# Exploring an antibody interface with the CARD14 CARD domain

Our target is the CARD domain of human caspase recruitment domain-containing protein 14: DEETLWEMMESHRHRIVRCICPSRLTPYLRQAKVLCQLDEEEVLHSPRLTNSAMRAGHLLDLLKTRGKNGAIAFLESLKFHNPDVYTLVTGLQ

We start from this antibody Fv, with each chain numbered sequentially: VH: EVQLVQSGAEVKKPGESLKISCKGSGYTLTDYMIGWVRQMPGKGLEWMGIIALFDSVARYSPSFQGQVTISADKSITTAYLQWSSLKASDTAMYYCARDDLFSSVAFDHWGQGTLVTVSS VL: DIVMTQTPLSSPVTLGQPASISCRSSQSLEIGGFLRYLYWLQQRPGQPPRLLIYEVKKRASGVPDRFSGSGAGTDFTLKISRVEAEDVGVYYCMQDLVIPYTFGGGTKVEIK

Here is the predicted structure of the unmutated complex.
Amino acid sequence: DEETLWEMMESHRHRIVRCICPSRLTPYLRQAKVLCQLDEEEVLHSPRLTNSAMRAGHLLDLLKTRGKNGAIAFLESLKFHNPDVYTLVTGLQ
Amino acid sequence: EVQLVQSGAEVKKPGESLKISCKGSGYTLTDYMIGWVRQMPGKGLEWMGIIALFDSVARYSPSFQGQVTISADKSITTAYLQWSSLKASDTAMYYCARDDLFSSVAFDHWGQGTLVTVSS
Amino acid sequence: DIVMTQTPLSSPVTLGQPASISCRSSQSLEIGGFLRYLYWLQQRPGQPPRLLIYEVKKRASGVPDRFSGSGAGTDFTLKISRVEAEDVGVYYCMQDLVIPYTFGGGTKVEIK
Repeated sequence: DEETLWEMMESHRHRIVRCICPSRLTPYLRQAKVLCQLDEEEVLHSPRLTNSAMRAGHLLDLLKTRGKNGAIAFLESLKFHNPDVYTLVTGLQ
Repeated sequence: EVQLVQSGAEVKKPGESLKISCKGSGYTLTDYMIGWVRQMPGKGLEWMGIIALFDSVARYSPSFQGQVTISADKSITTAYLQWSSLKASDTAMYYCARDDLFSSVAFDHWGQGTLVTVSS
Repeated sequence: DIVMTQTPLSSPVTLGQPASISCRSSQSLEIGGFLRYLYWLQQRPGQPPRLLIYEVKKRASGVPDRFSGSGAGTDFTLKISRVEAEDVGVYYCMQDLVIPYTFGGGTKVEIK
């Protein structure tokens, strides 16, 4: 369920924020309709987010407000763009 | 209505190059991916790889990595499958299929197939 | 790679009788309690494949309700409640949980 997916991802947050590139993922997340253009601008361009890890962390926090669709879309974007992170987070071989 | 139209059948000799195409039409074409599937004569389906049209990023099955090139031209909503040097074992039917990045309704539209025959 | 194993290889069926096709994956297709990465395709003779079932049990648009999918974990089933002549063809399961996506070997349904 949704809670289980977010627990799974949160348990690997340090790896996620270190390894993902938000600018490569946000276009997919917009296509999935879990982010709007303003969300993307905030994640990528907010002056309060001064490094990649902060942007990645904010992205994750935003997606948590989008329910299971946020979690599923994030996992699908990892599958395509960060397969090693996807494998780690999901526990797949 | 979404349609995927593939280029026509090809008869080639070993060592020749080939590029076949899959042109999409319909609503919101840049929102999806195009996958390529091989079906050797009398055999089942094999997934070859997939490409996102909007940024041209491709991912390959390990069995096909380095054997083919998957590319796209989003301005004409077309994906391509390409060999630099064909082998007789490349003789097969090749299908393209739509994969929606977010939606669980994947492979809901398939091209008609392109028969590639490679013989001396 | 996730290996998808289908049984039977061939399923000759009398018109109007049920058919049942099994698909087993080499690892669970379930993530976080979600079971969405299993599809069934139909390929009629001389035609491209066609989506029948997505998310294990959801029928694609235009697919009659005599087709049903079920399963969990590693074991999945496609059932045709009453086989019609138009159901002749090869049926494939497929997973998209992990790249590379993989298909089962196929099950040929034919009228005896």

All structures and binding effects here are model predictions, and experiments might tell a different story.

## Round 1: light F34I

We begin in CDR-L1, where light Phe34 rests against target Asp1, Glu2, Leu5, Lys68 and Ile72. With isoleucine there, the design ranks higher and becomes our baseline.

Light Ile34 keeps only target Leu5 and Lys68, while heavy Phe102 picks up target Tyr28 and Glu76. Perhaps removing the ring lets the whole antibody settle differently.

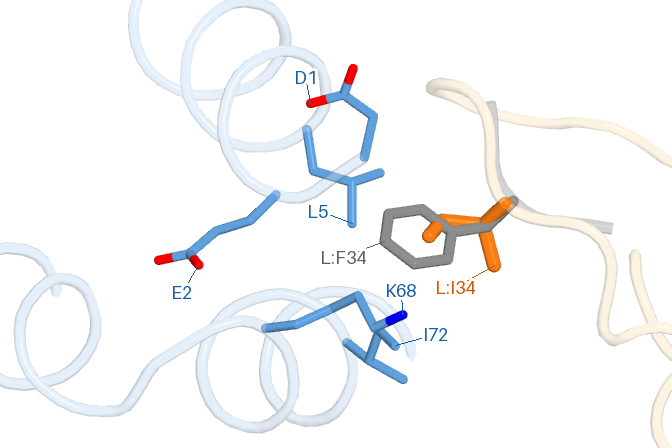
Light F34I, old side chain in gray and new in orange, with target Asp1, Glu2, Leu5, Lys68 and Ile72 in blue. These views use one predicted model apiece and draw its polar contacts as dashes; only those that persist from model to model count as bonds in the text.

## Round 2: light I34L

Now that isoleucine, lying on target Leu5 and Lys68, becomes leucine. The mutation is predicted to be harmless but no help, so we keep isoleucine.

Leucine holds target Leu5 and trades Lys68 for Ile72. Either aliphatic shape seems to fit.

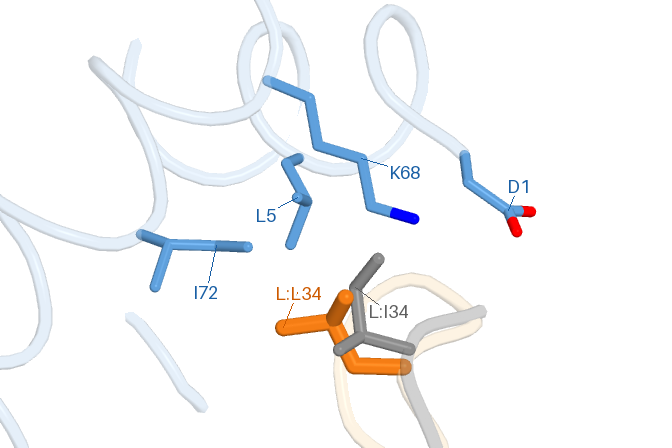
Light I34L beside target Leu5, Lys68 and Ile72.

## Round 3: heavy D31T and light R36Y

Heavy Asp31 grazes target Gln31, and light Arg36 leans on target Ile72. Replacing both leaves the ranking about level, and the baseline stays.

The threonine sits more closely against target Gln31, but the tyrosine finds no lasting partner. Gain and loss may cancel.

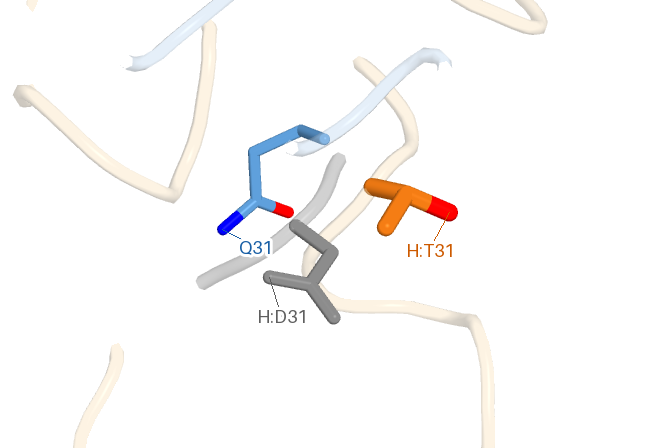
Heavy D31T next to target Gln31.

## Round 4: heavy F102T and light R36K

In CDR-H3, heavy Phe102 spans target Tyr28, Ala32, Ala73 and Glu76, while light Arg36 touches target Ile72. This pair of mutations is predicted to destabilize the complex severely, and we leave it behind.

No reliable binding pose emerges. Threonine cannot cover the surface a phenyl ring does, which may matter, but the lysine could share the blame.

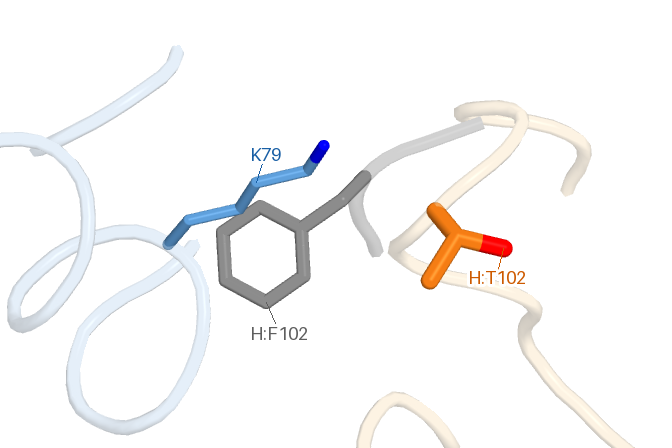
Heavy F102T with target Lys79.

## Round 5: heavy V57I/L101P and light G32L/I34L

Heavy Val57 touches target Phe80, and heavy Leu101 target Glu76. Light Gly32 shares a backbone hydrogen bond with target Asp1, and light Ile34 meets target Leu5 and Lys68. The variant ranks alongside the baseline, which we retain.

Light Leu32 now lies along target Thr4, Leu5 and Met8, and heavy Pro101 reaches target Phe80. However, heavy positions 52, 54 and 57 lose packing, possibly offsetting those gains.

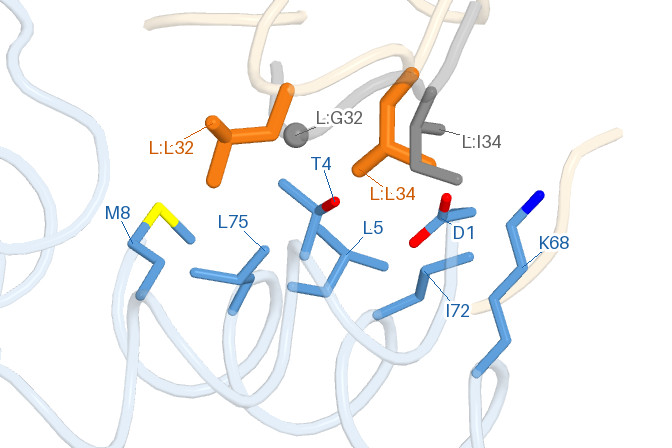
Light G32L/I34L among target Asp1, Thr4, Leu5, Met8, Lys68 and Ile72.

## Round 6: light G32F

Here light Gly32, with its backbone bond to target Asp1, changes alone. We expect a binder of similar strength, so glycine stays.

The ring covers target Thr4, Leu5 and Met8, so there is room for bulk. But the hydrogen bond goes and some heavy-chain packing loosens, which may use up the benefit.

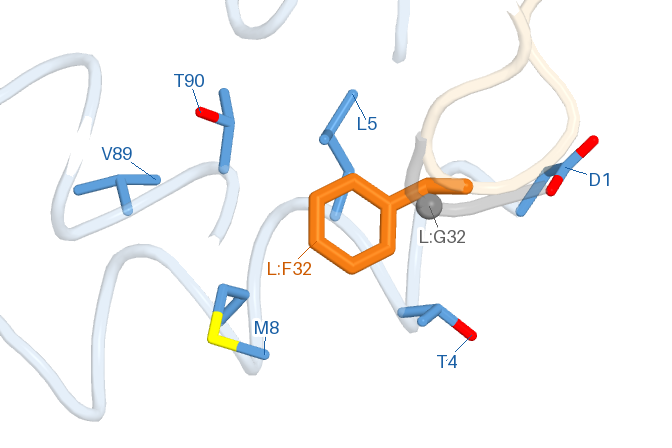
Light G32F near target Asp1, Thr4, Leu5 and Met8.

## Round 7: heavy A52F/F54N/R59M and light L97A

Turn to CDR-H2. Heavy Ala52 and Arg59 contact target Phe80, the arginine also hydrogen-bonding to its backbone, and heavy Phe54 covers target Pro27, Tyr28 and Gln31. Light Leu97 touches target Leu92 and bonds through its backbone to target Tyr86. The combination ranks far lower and is dropped.

The antibody can no longer be placed with confidence. Crowding, lost nonpolar surface and a missing hydrogen bond are all plausible causes that we cannot separate.

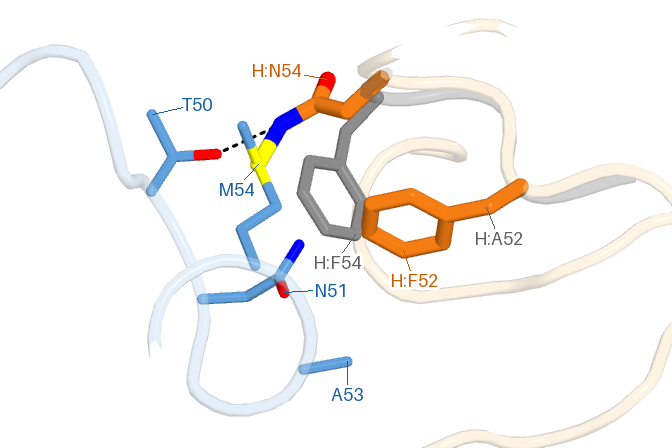
Heavy A52F/F54N with target Thr50, Asn51, Ala53 and Met54.

## Round 8: heavy F102S and light R36I

We return to heavy Phe102, on target Tyr28, Ala32, Ala73 and Glu76, and light Arg36, on target Ile72. This variant is expected to be a much weaker binder, so the baseline holds.

Its pose is too uncertain to read. As in round 4, a small polar group replaces the ring while the arginine also changes, leaving both under suspicion.

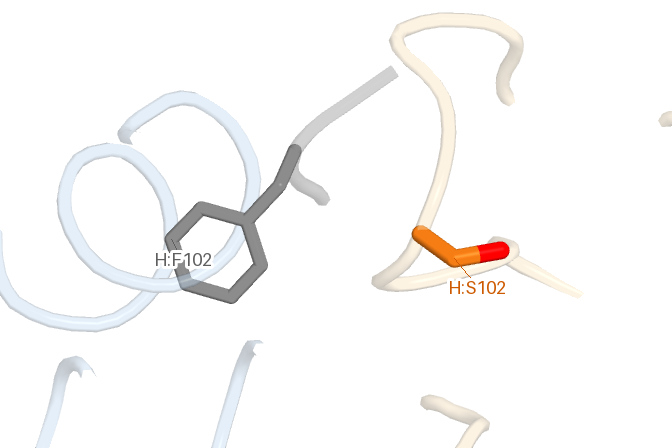
A close view of heavy F102S.

## Round 9: heavy D31Q/L101V/F102D and light I31V

Heavy Asp31 brushes target Gln31, heavy Leu101 meets target Glu76, and heavy Phe102 covers the patch we just saw. Light Ile31 contacts target Met8, Thr90 and Leu92. Together, the mutations are predicted to be very harmful, and none is kept.

We have no trustworthy contacts to inspect. An aspartate near target Glu76 could bring charge repulsion, though it is only one of four changes.

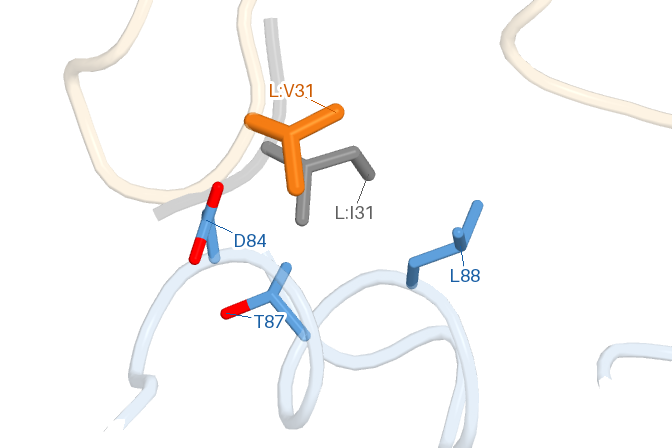
Light I31V with target Asp84, Thr87 and Leu88.

## Round 10: heavy T30F

Heavy Thr30, in CDR-H1, only just reaches target Gln31. With phenylalanine, the ranking hardly moves and the baseline stands.

The new residue packs against target Gln31 and bonds to it through the backbone, while heavy Phe54 loses its own contact there. We may simply have swapped partners.

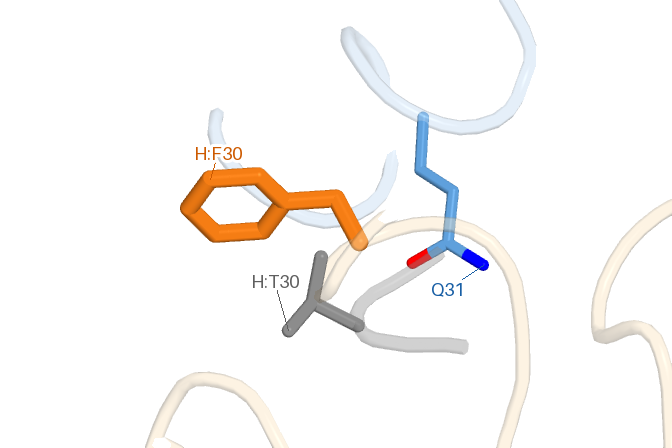
Heavy T30F beside target Gln31.

## Round 11: light G32L/L97I

Light Gly32 bonds to the backbone of target Asp1, and light Leu97, in CDR-L3, engages target Tyr86 and Leu92. The pair is predicted to stabilize the complex slightly, giving us a new baseline.

Light Leu32 lies on the target helix at Thr4, Leu5 and Met8, and light Ile97 preserves the old contacts. Covering that largely nonpolar patch may help, but the same leucine brought no net gain in round 5, so we credit the pair.

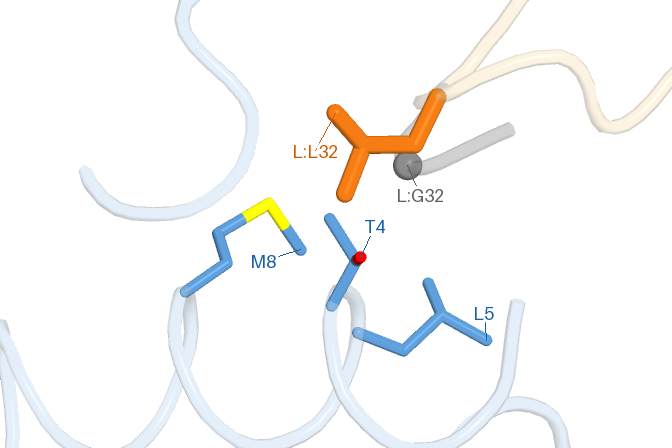
Light G32L against target Thr4, Leu5 and Met8.

## Round 12: heavy T30S/L101D

In this baseline, the backbone of heavy Thr30 bonds to target Gln31, and heavy Leu101 rests on target Tyr28. The mutations are predicted to be neutral and are not adopted.

The serine loses steady contact, but the aspartate both touches and hydrogen-bonds to target Tyr28. Salt bridges also form from heavy Asp55 to target Arg24 and from light Arg36 to target Glu76, perhaps compensating.

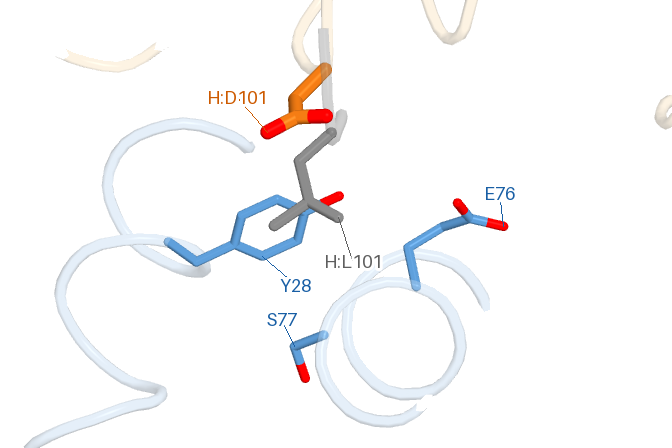
Heavy L101D with target Tyr28, Glu76 and Ser77.

## Round 13: heavy L101P/F102T and light K58N/I99L

Heavy Leu101 contacts target Tyr28, and heavy Phe102 now sits on target Gln31 and Ala32. Light Ile99 touches target Lys79 and Phe80, while light Lys58 has no regular partner. This design ranks about even, so nothing carries forward.

The proline covers target Tyr28, Gln31 and Ala32, the threonine reaches target Ala32 and Lys33, and light Tyr101 bonds to target Lys79. So the ring at heavy 102 appears replaceable in some settings.

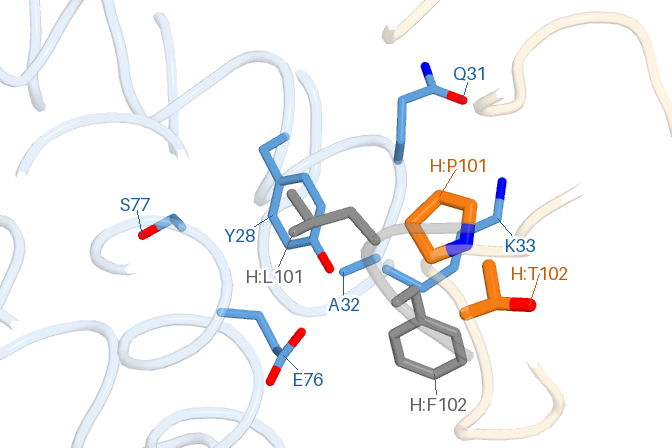
Heavy L101P/F102T near target Tyr28, Gln31, Ala32 and Lys33.

## Round 14: heavy D31H/M33L/L101I/F102M

Heavy Asp31 meets target Gln31, and heavy Met33 bridges target Tyr28 and Phe80. Heavy Leu101 and Phe102 together cover target Tyr28, Gln31 and Ala32. Predicted stability is essentially unchanged, and we keep the baseline.

Histidine and leucine preserve their predecessors' contacts, and isoleucine moves to target Phe80. Methionine stretches across target Tyr28, Ala32, Ala73, Glu76 and Ser77, suggesting that a flexible hydrophobic chain can stand in for the ring.

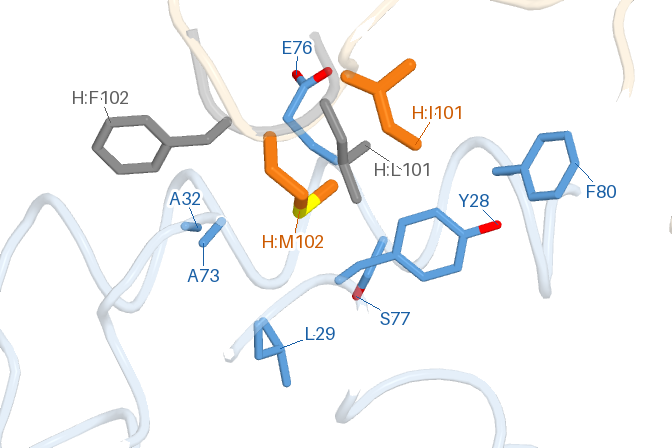
Heavy L101I/F102M among target Tyr28, Ala32, Ala73, Glu76, Ser77 and Phe80.

## Round 15: heavy R59S and light L32V/I97Y/V98S

Heavy Arg59 bonds to the backbone of target Phe80, and light Leu32 covers target Thr4, Leu5 and Met8. Light Ile97 and Val98 share target Leu92, the former also bonding to target Tyr86. We expect a far weaker binder from these mutations and discard them.

No dependable pose remains. Serine is probably too short to replace the arginine's bond, although the reshaped light-chain surface could matter as much.

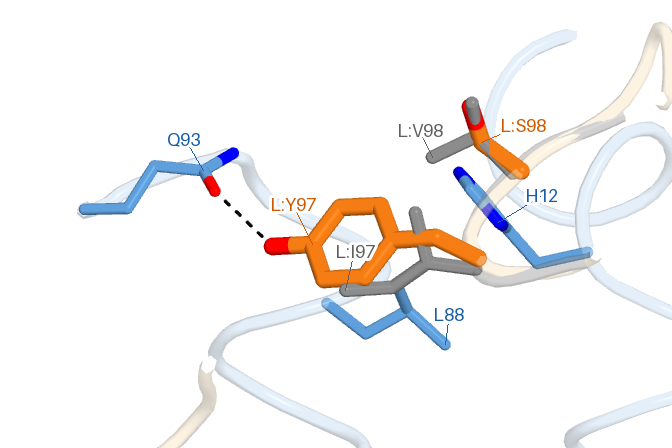
Light I97Y/V98S with target His12, Leu88 and Gln93.

## Round 16: light I99L

Light Ile99 lies against target Lys79 and Phe80. On its own, leucine is predicted to be harmless, without displacing the baseline.

It keeps only target Lys79, while heavy Phe102 regains target Tyr28 and Ala73. Small adjustments elsewhere seem to absorb the loss.

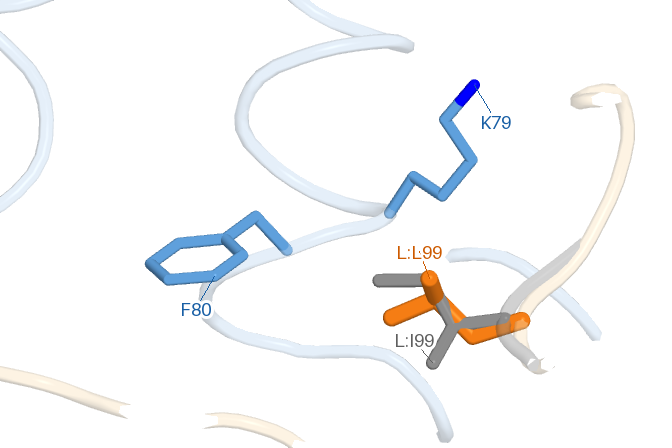
Light I99L beside target Lys79 and Phe80.

## Round 17: heavy L101P/F102T

Now we take just the heavy mutations from round 13, replacing the leucine on target Tyr28 and the phenylalanine on target Gln31 and Ala32. The design ranks lower and is set aside.

Those target residues all remain covered, so local contacts do not readily explain the drop. Light K58N/I99L apparently compensates in round 13, even though I99L alone is neutral.

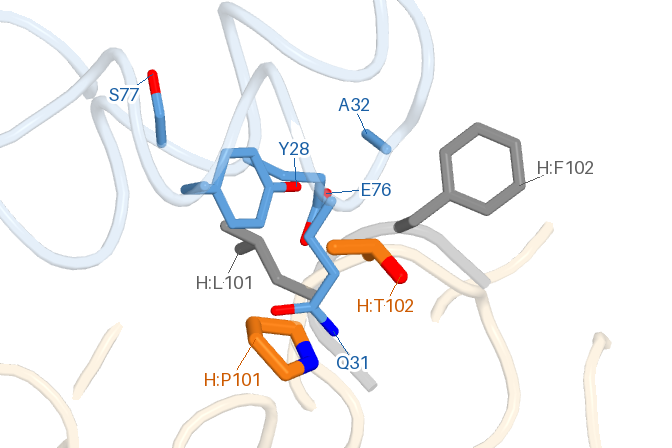
Heavy L101P/F102T with target Tyr28, Gln31 and Ala32.

## Round 18: heavy M33L/D55T/V57I/V105R

Heavy Met33 touches target Tyr28 and Phe80, heavy Asp55 skims target Tyr28 and His81, and heavy Val57 meets target Phe80 and His81. Heavy Val105 makes no persistent contact. The set is predicted to be slightly helpful and becomes the baseline.

Leucine keeps target Tyr28, isoleucine keeps target Phe80, threonine grazes target His81, and arginine finds no steady partner. These contacts do not explain the gain.

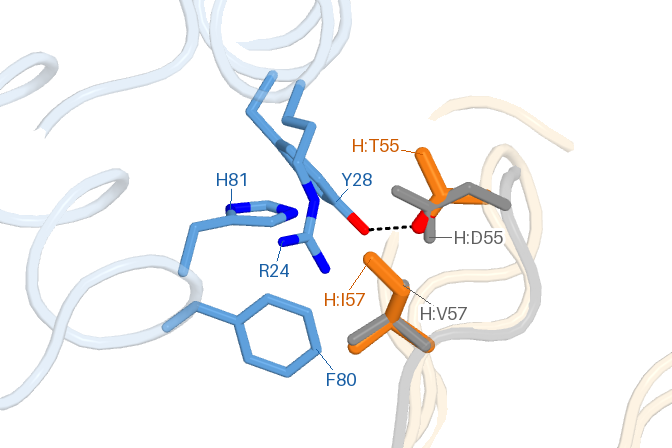
Heavy D55T/V57I near target Arg24, Tyr28, Phe80 and His81.

## Round 19: heavy S103P and light V98L

Heavy Ser103 has no lasting contact with the target, and light Val98 rests on target Leu92. With both mutated, the design ranks higher, and we adopt it.

The longer leucine reaches target Tyr86 as well as Leu92. Proline makes no steady contact but may stiffen CDR-H3, where heavy Leu101 gains target Gln31. Either mutation, or both, could be responsible.

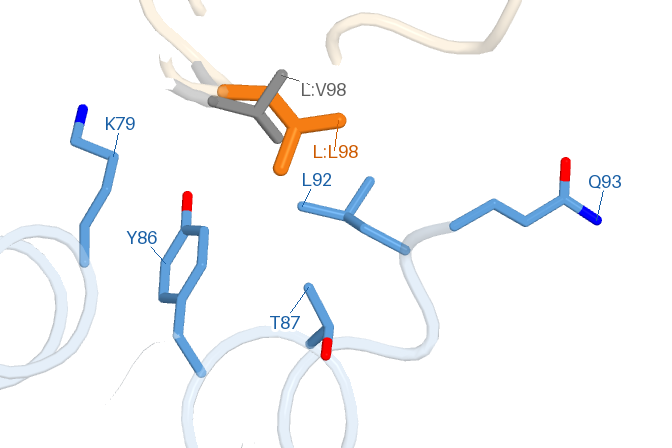
Light V98L among target Lys79, Tyr86, Thr87, Leu92 and Gln93.

## What this target wants from a binder

Our best design carries heavy M33L/D55T/V57I/S103P/V105R and light G32L/F34I/L97I/V98L. It ranks far higher than the start, with a confidently predicted interface.

Here is its sequence: VH: EVQLVQSGAEVKKPGESLKISCKGSGYTLTDYLIGWVRQMPGKGLEWMGIIALFTSIARYSPSFQGQVTISADKSITTAYLQWSSLKASDTAMYYCARDDLFPSRAFDHWGQGTLVTVSS VL: DIVMTQTPLSSPVTLGQPASISCRSSQSLEILGILRYLYWLQQRPGQPPRLLIYEVKKRASGVPDRFSGSGAGTDFTLKISRVEAEDVGVYYCMQDILIPYTFGGGTKVEIK

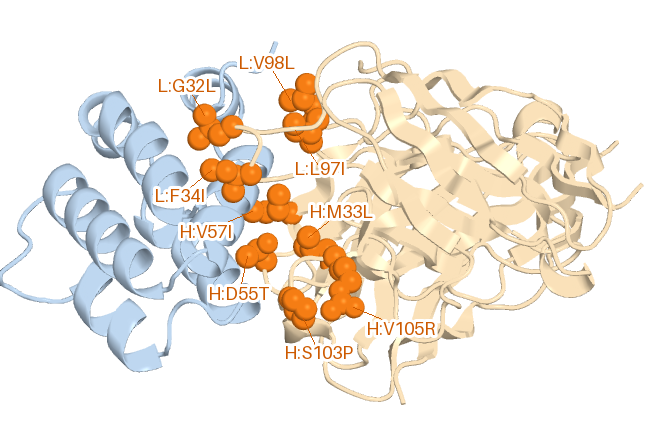
The whole final complex, with the target pale blue, the binder pale orange and the mutated side chains as orange spheres.

The predictions favor hydrophobic coverage from both chains. Heavy Phe54 and Leu101 cover the target helix around Tyr28 and Gln31. Heavy Leu33, Ile50 and Arg59 gather around target Phe80, with the arginine hydrogen-bonding to its backbone.

On the light chain, they favor aliphatic side chains. Positions 31, 32, 34 and 35 cover the area around target Leu5 and Met8, with isoleucine or leucine preferred to phenylalanine at 34. Light positions 97 to 99 cover target Lys79, Phe80, Tyr86 and Leu92, supported by backbone hydrogen bonds from light Asp96 and Ile97.

They disfavor combinations that remove heavy Arg59 along with hydrophobic contacts, and most that put a small polar or acidic residue at heavy 102, although that phenylalanine is not among the final design's main contacts. Both cautions come from grouped mutations. Extra contact alone often changes little, so judge each new side chain by what the rest of the interface gives up for it.